# Refining a minibinder against a bacterial DNA repair methyltransferase

The target is a bacterial methylated-DNA--protein-cysteine methyltransferase, an enzyme that repairs DNA by moving a methyl group from a damaged base onto one of its own cysteines.

Target sequence: MAAIRTEPPTHRLLAYACAQLEDYFAGRRQHFDLPLDLSRGTPFQQQVWTALLHIGWGETTRYGELAQQLGRPQASRAVGMAVGRNPLSIIVPCHRVLGAQGSLTGYAGGLDRKQDLLQREGVL

The starting design is a minibinder of 77 residues: EDSVVRRLRRKLRSAAAADGGDGDTAEIWLLADLLVQIFSMVRPEDDDEDSTRDLIRLALRMFRRLIRAFRRRRRRR

The target site runs along a helix from Thr10 to Ala26 and takes in a loop around Leu88 and a second helix bearing Asp112, Arg113 and Arg120. It is largely hydrophobic, with charged groups interspersed, and the binder meets it mainly with helices 2 and 3. All structures and effects on binding described here come from computer prediction, not from experiment.

## Step 1: E27I/L34T

With E27I/L34T, the design is expected to be a stronger binder than the start. Both positions lie in binder helix 2. Glu27 has no lasting contact with the target, whereas Ile27 packs against target Phe25 and Asp116. Leu34 rests on target Leu21, Leu88, Ser89 and Ile90, which the smaller Thr34 only grazes. Elsewhere, binder Ala26 reaches target Asp112, and binder Ala69 reaches target Glu22.

Placing a hydrocarbon side chain beside an aromatic ring is a plausible source of the gain, but the two substitutions cannot be credited separately. Both are carried forward.

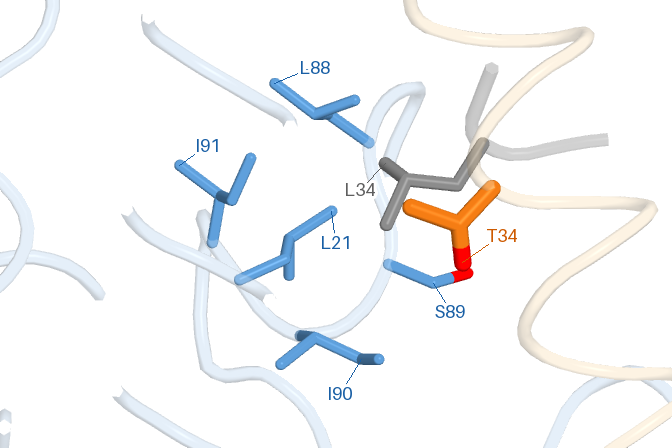
The L34T substitution beside target Leu21, Leu88, Ser89, Ile90 and Ile91, with the old side chain in gray, the new one in orange and target residues in blue. In every panel, a dashed line is a polar contact in that particular model; the text counts only contacts that most of the models share.

## Step 2: L31F

L31F ranks worse than the best design so far. Leucine and phenylalanine at this helix 2 position both pack on target Phe25, so the ring finds no new partner, and binder Ala26 loses touch with target Asp112. The bulkier side chain may nudge the helix out of place. Leu31 stays.

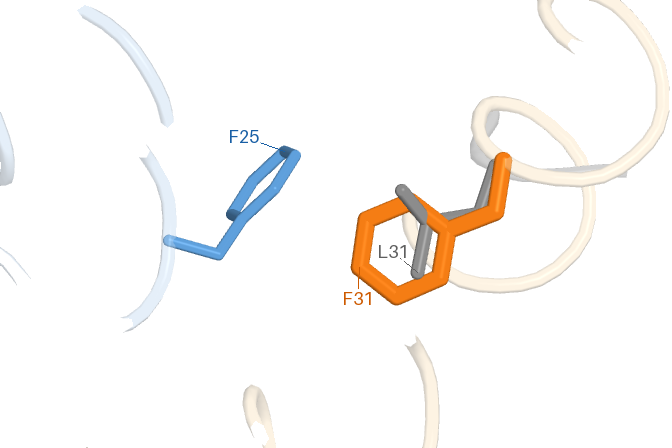
The L31F substitution next to target Phe25.

## Step 3: A26L

A26L is predicted to be harmful. Binder Ala26, in helix 2, sits against target Asp112 and Arg113. Leucine keeps the Asp112 contact but exchanges packing on Arg113 for a backbone hydrogen bond, and the salt bridge from binder Arg65 to target Glu22 disappears. A large hydrophobic group seems poorly suited to this charged patch, and alanine is retained.

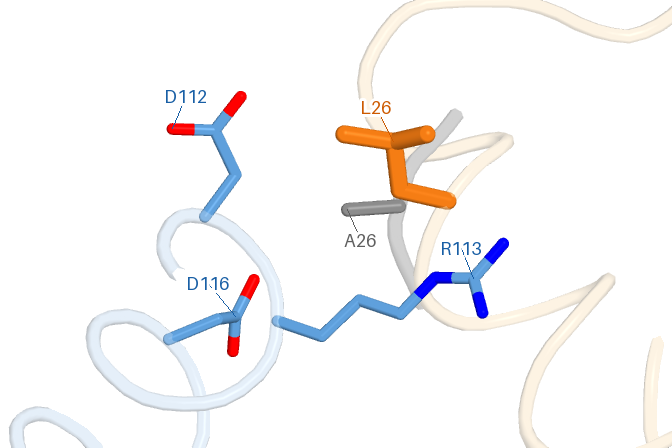
The A26L substitution near target Asp112, Arg113 and Asp116.

## Step 4: L55F

L55F leaves predicted affinity about the same. Leu55, in binder helix 3, packs on target His11, while phenylalanine merely brushes target Leu14. Binder Val42 gains contact with that leucine, as binder Ile38 loses both it and target Leu88. Packing appears to be redistributed without net benefit, so the substitution is not adopted.

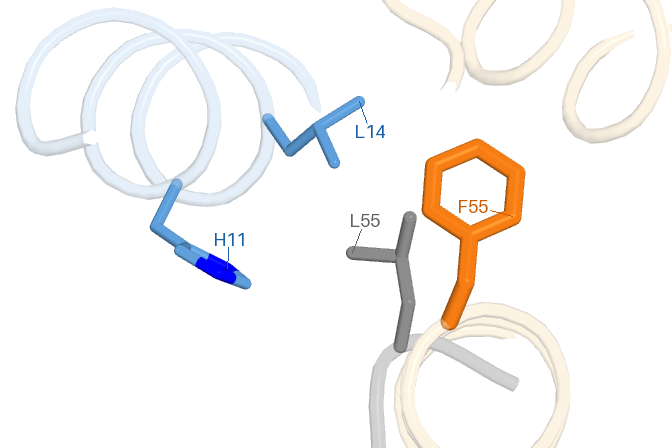
The L55F substitution beside target His11 and Leu14.

## Step 5: L30M

Predicted affinity decreases with L30M. In binder helix 2, both side chains lie against target Ile90, Arg113 and Leu117. Binder Thr34 gains packing on target Leu21 and binder Val42 a backbone hydrogen bond to target Thr10, while binder Ala26 leaves target Asp112. These shifts do not clearly explain the decline, though flexible methionine may fill the space less snugly than branched leucine. Leu30 remains.

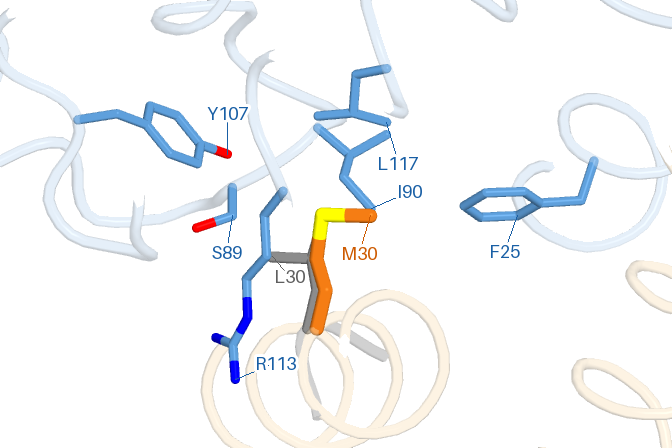
The L30M substitution among target Phe25, Ser89, Ile90, Tyr107, Arg113 and Leu117.

## Step 6: A26E/Q37I

The helix 2 pair A26E/Q37I ranks far worse. Unlike alanine, Glu26 forms a salt bridge and a backbone hydrogen bond with target Arg113, but it also brings a negative charge close to target Asp112. Gln37 packs on target Pro87 and Leu88 and hydrogen-bonds to the backbone and side chain of Ser89. Isoleucine preserves the packing, but its side chain cannot form those bonds. Binder Ile38 also loses target Leu14 and Leu88.

Charge repulsion, lost hydrogen bonds or both could be responsible. Neither substitution is kept.

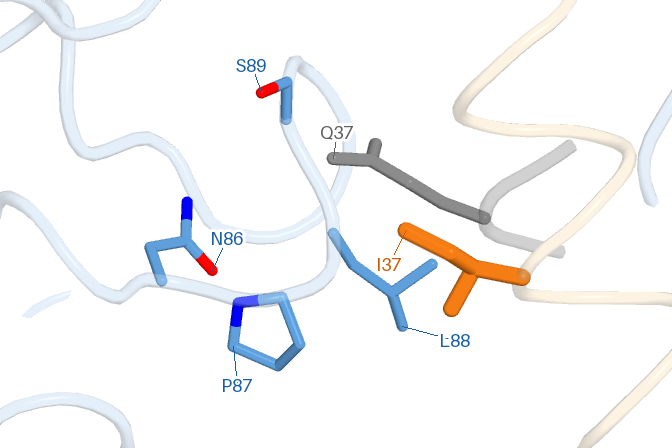
The Q37I substitution beside target Asn86, Pro87, Leu88 and Ser89.

## Step 7: L35D

L35D is expected to hurt severely. Leu35, in binder helix 2, makes only glancing contact with target Leu14, yet with aspartate the prediction finds no reliable binding arrangement. A carboxylate is costly to remove from water, and aspartate is a poor helix former, so it may disrupt either the interface or the binder's own fold. Slight contact does not make a residue dispensable, and Leu35 stays.

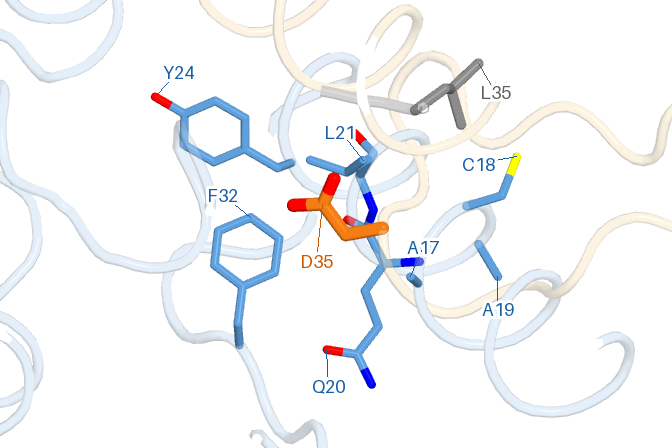
The L35D variant laid onto the earlier design's pose, near target Ala17, Cys18, Ala19, Gln20, Leu21, Tyr24 and Phe32.

## Step 8: R73K

R73K is predicted to be helpful. Arg73, in binder helix 3, packs on target Ala26 but lies close to the like charge of target Arg120. Lysine keeps the packing and, although also positive, no longer makes that close approach. Reduced repulsion is the likely explanation, and Lys73 joins the best design so far.

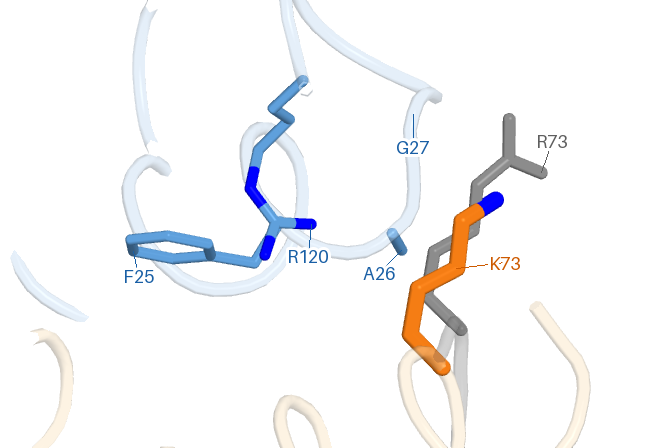
The R73K substitution near target Phe25, Ala26, Gly27 and Arg120.

## Step 9: L30R/L55F

L30R/L55F gives what is expected to be a much weaker binder. Beforehand, binder Leu30 packs on target Ile90, Arg113 and Leu117, and binder Leu55 on target His11 and Leu14. Afterward, no dependable complex is predicted. Since L55F alone made little difference in step 4, suspicion falls on L30R, which would put a positive charge among hydrophobic side chains and beside target Arg113. Both are discarded.

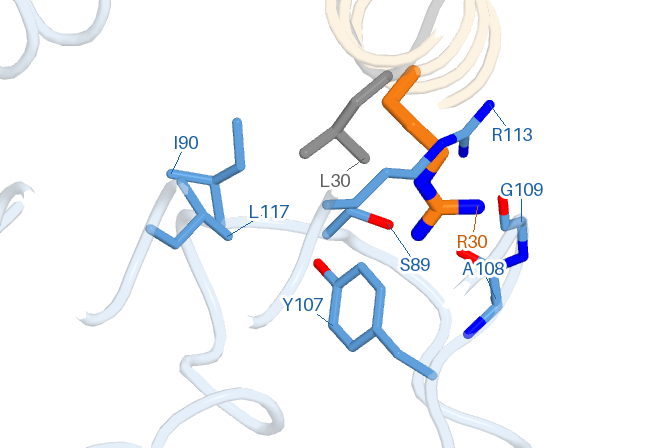
The L30R substitution, with the variant laid onto the earlier design's pose, near target Ser89, Ile90, Tyr107, Ala108, Gly109, Arg113 and Leu117.

## Step 10: V42A

V42A lowers predicted affinity. Val42, in binder helix 2, packs on target Leu13. Alanine keeps that contact and adds packing and a backbone hydrogen bond with target Thr10, while binder Leu55 shifts from target Leu14 toward Thr10. Despite the added contacts, a lone methyl group probably buries too little hydrophobic surface. Valine is retained.

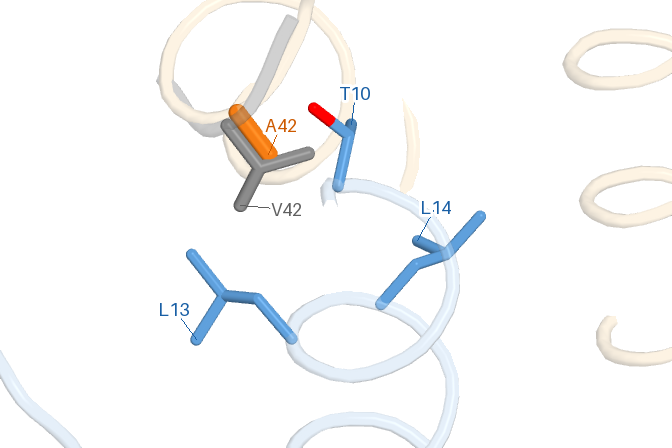
The V42A substitution beside target Thr10, Leu13 and Leu14.

## Step 11: L55K/R65K

Together, the helix 3 substitutions L55K/R65K are predicted to be harmful. Leu55 packs on target His11 and Leu14, whereas Lys55 reaches only target Thr10, with which binder Val42 also gains a backbone hydrogen bond. Lys65 preserves the salt bridge that arginine makes with target Glu22. The charge and altered packing at position 55 look the likelier cause, although neither substitution is tested alone. The pair is dropped.

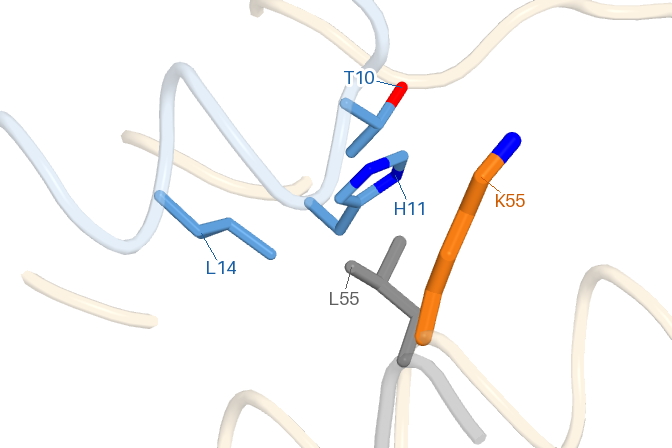
The L55K substitution near target Thr10, His11 and Leu14.

## Step 12: L66I

Predicted affinity increases with L66I. Leu66, in binder helix 3, packs on target Leu21 and Glu22, and isoleucine extends this contact to Cys18 and Phe25. Binder Leu55 also picks up target Thr10, while binder Leu31 gives up target Phe25. Because the two side chains are isomers, the gain probably reflects shape: branching nearer the backbone seems to fit this face of the target helix better. Ile66 is carried forward.

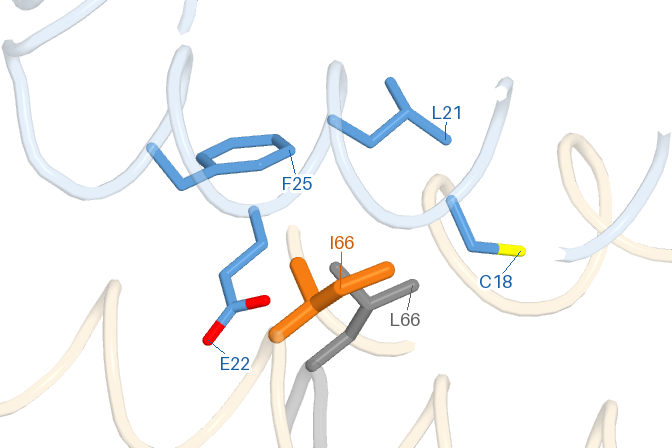
The L66I substitution against target Cys18, Leu21, Glu22 and Phe25.

## Step 13: S40E

S40E is predicted to be harmless but brings no gain. Neither serine nor glutamate at this position in binder helix 2 holds a contact with the target, so the new charge presumably stays in water. Ser40 is left in place.

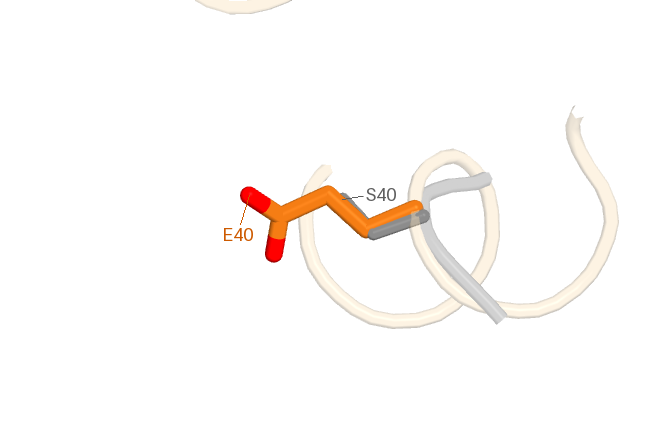
The S40E substitution, with no target residue close enough to be drawn.

## Step 14: V42L

V42L ranks level with the best design so far. Binder Val42 now packs on target Thr10 and Leu13, with a backbone hydrogen bond to Thr10. Leucine trades Thr10 for target Leu14, which binder Ile38 in turn loses. Taken with step 10, this suggests that the position needs some hydrophobic bulk but gains nothing from exceeding valine, which stays.

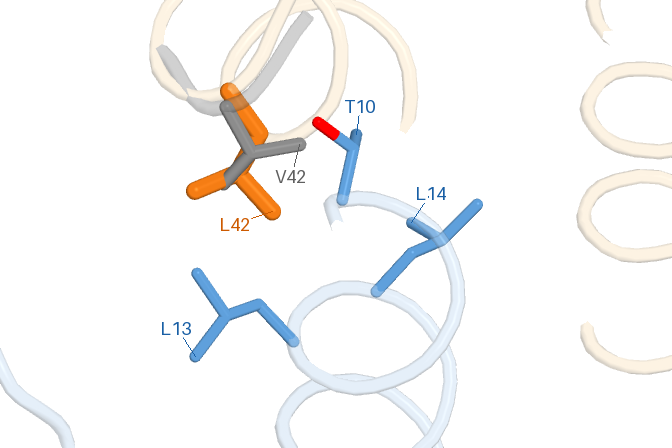
The V42L substitution beside target Thr10, Leu13 and Leu14.

## Step 15: D48S

D48S is expected to hurt. Neither side chain, in the loop between binder helices 2 and 3, stays in contact with the target. Yet binder Ile27, Leu30 and Leu35 lose their packing on target Leu117, Tyr107 and Cys18, respectively, while binder Ala69 gains target Glu22. The cause must be inferred: aspartate may steady the loop that positions the helices. Asp48 is kept.

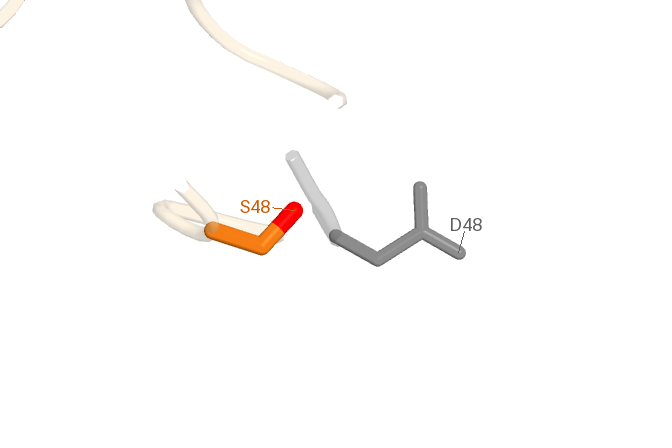
The D48S substitution, with no target residue near enough to appear.

## Step 16: L55H

With L55H, predicted affinity is essentially unchanged. Binder Leu55 packs on target Thr10, His11 and Leu14, and histidine keeps all but Leu14. Binder Leu58 gains target Ala15, while binder Leu35 loses target Cys18. Like step 4, this suggests a position that tolerates a ring without profiting from it. Leucine remains.

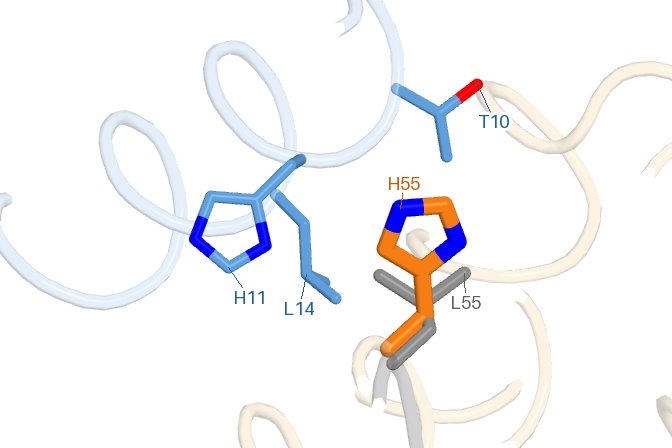
The L55H substitution near target Thr10, His11 and Leu14.

## Step 17: F70I

F70I ranks better and is adopted. Both side chains at this position in binder helix 3 pack on target Phe25, and the only new contact is a distant one, between binder Asp54 and target His11. The contacts do not settle the reason, but the smaller side chain may let the helix lie more comfortably along the target.

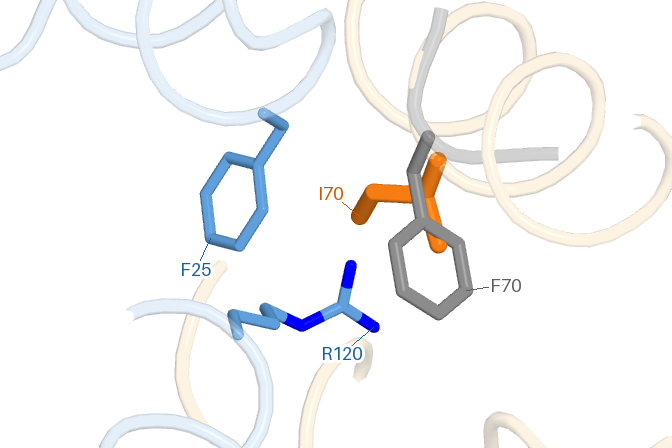
The F70I substitution near target Phe25 and Arg120.

## The resulting design

The best design overall carries E27I/L34T/L66I/F70I/R73K. It ranks far better than the start, and its interface is predicted with confidence.

Final sequence: EDSVVRRLRRKLRSAAAADGGDGDTAIIWLLADTLVQIFSMVRPEDDDEDSTRDLIRLALRMFRRIIRAIRRKRRRR

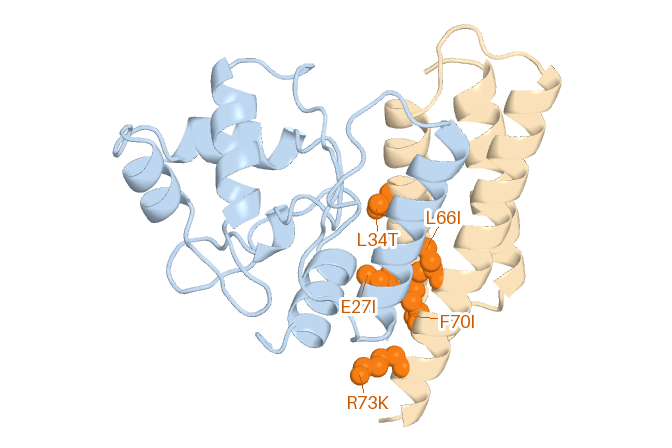
The whole final complex, with the target in pale blue, the binder in pale orange and the side chains that differ from the start as orange spheres.

## What this target wants from a binder

The predictions favor branched aliphatic side chains over most of the interface. Binder Ile27, Ile66 and Ile70 gather around target Phe25, where an aromatic partner fares worse than leucine at position 31 or isoleucine at position 70. Binder Leu30 fits against target Ile90, Tyr107, Arg113 and Leu117, and Leu35 against target Cys18. Binder Ile38, Val42, Leu55 and Leu58 cover the stretch from target Thr10 to Ala17. Position 42 accepts valine or leucine, and position 55 also tolerates phenylalanine or histidine.

Polar groups in the favored design have specific partners. Binder Gln37 hydrogen-bonds to target Ser89, beside the packing of binder Thr34, while binder Asp33 and Arg65 form salt bridges with target Arg113 and Glu22. Alanine suits binder position 26, and lysine is preferred to arginine at position 73, near target Arg120.

The predictions argue against aspartate at binder position 35, methionine at 30, leucine at 26 and alanine at 42. Paired substitutions suggest, less certainly, avoiding charges at positions 26, 30 and 55 and preserving the hydrogen bonds of Gln37. They also favor keeping loop residue Asp48, even though it makes no lasting contact with the target.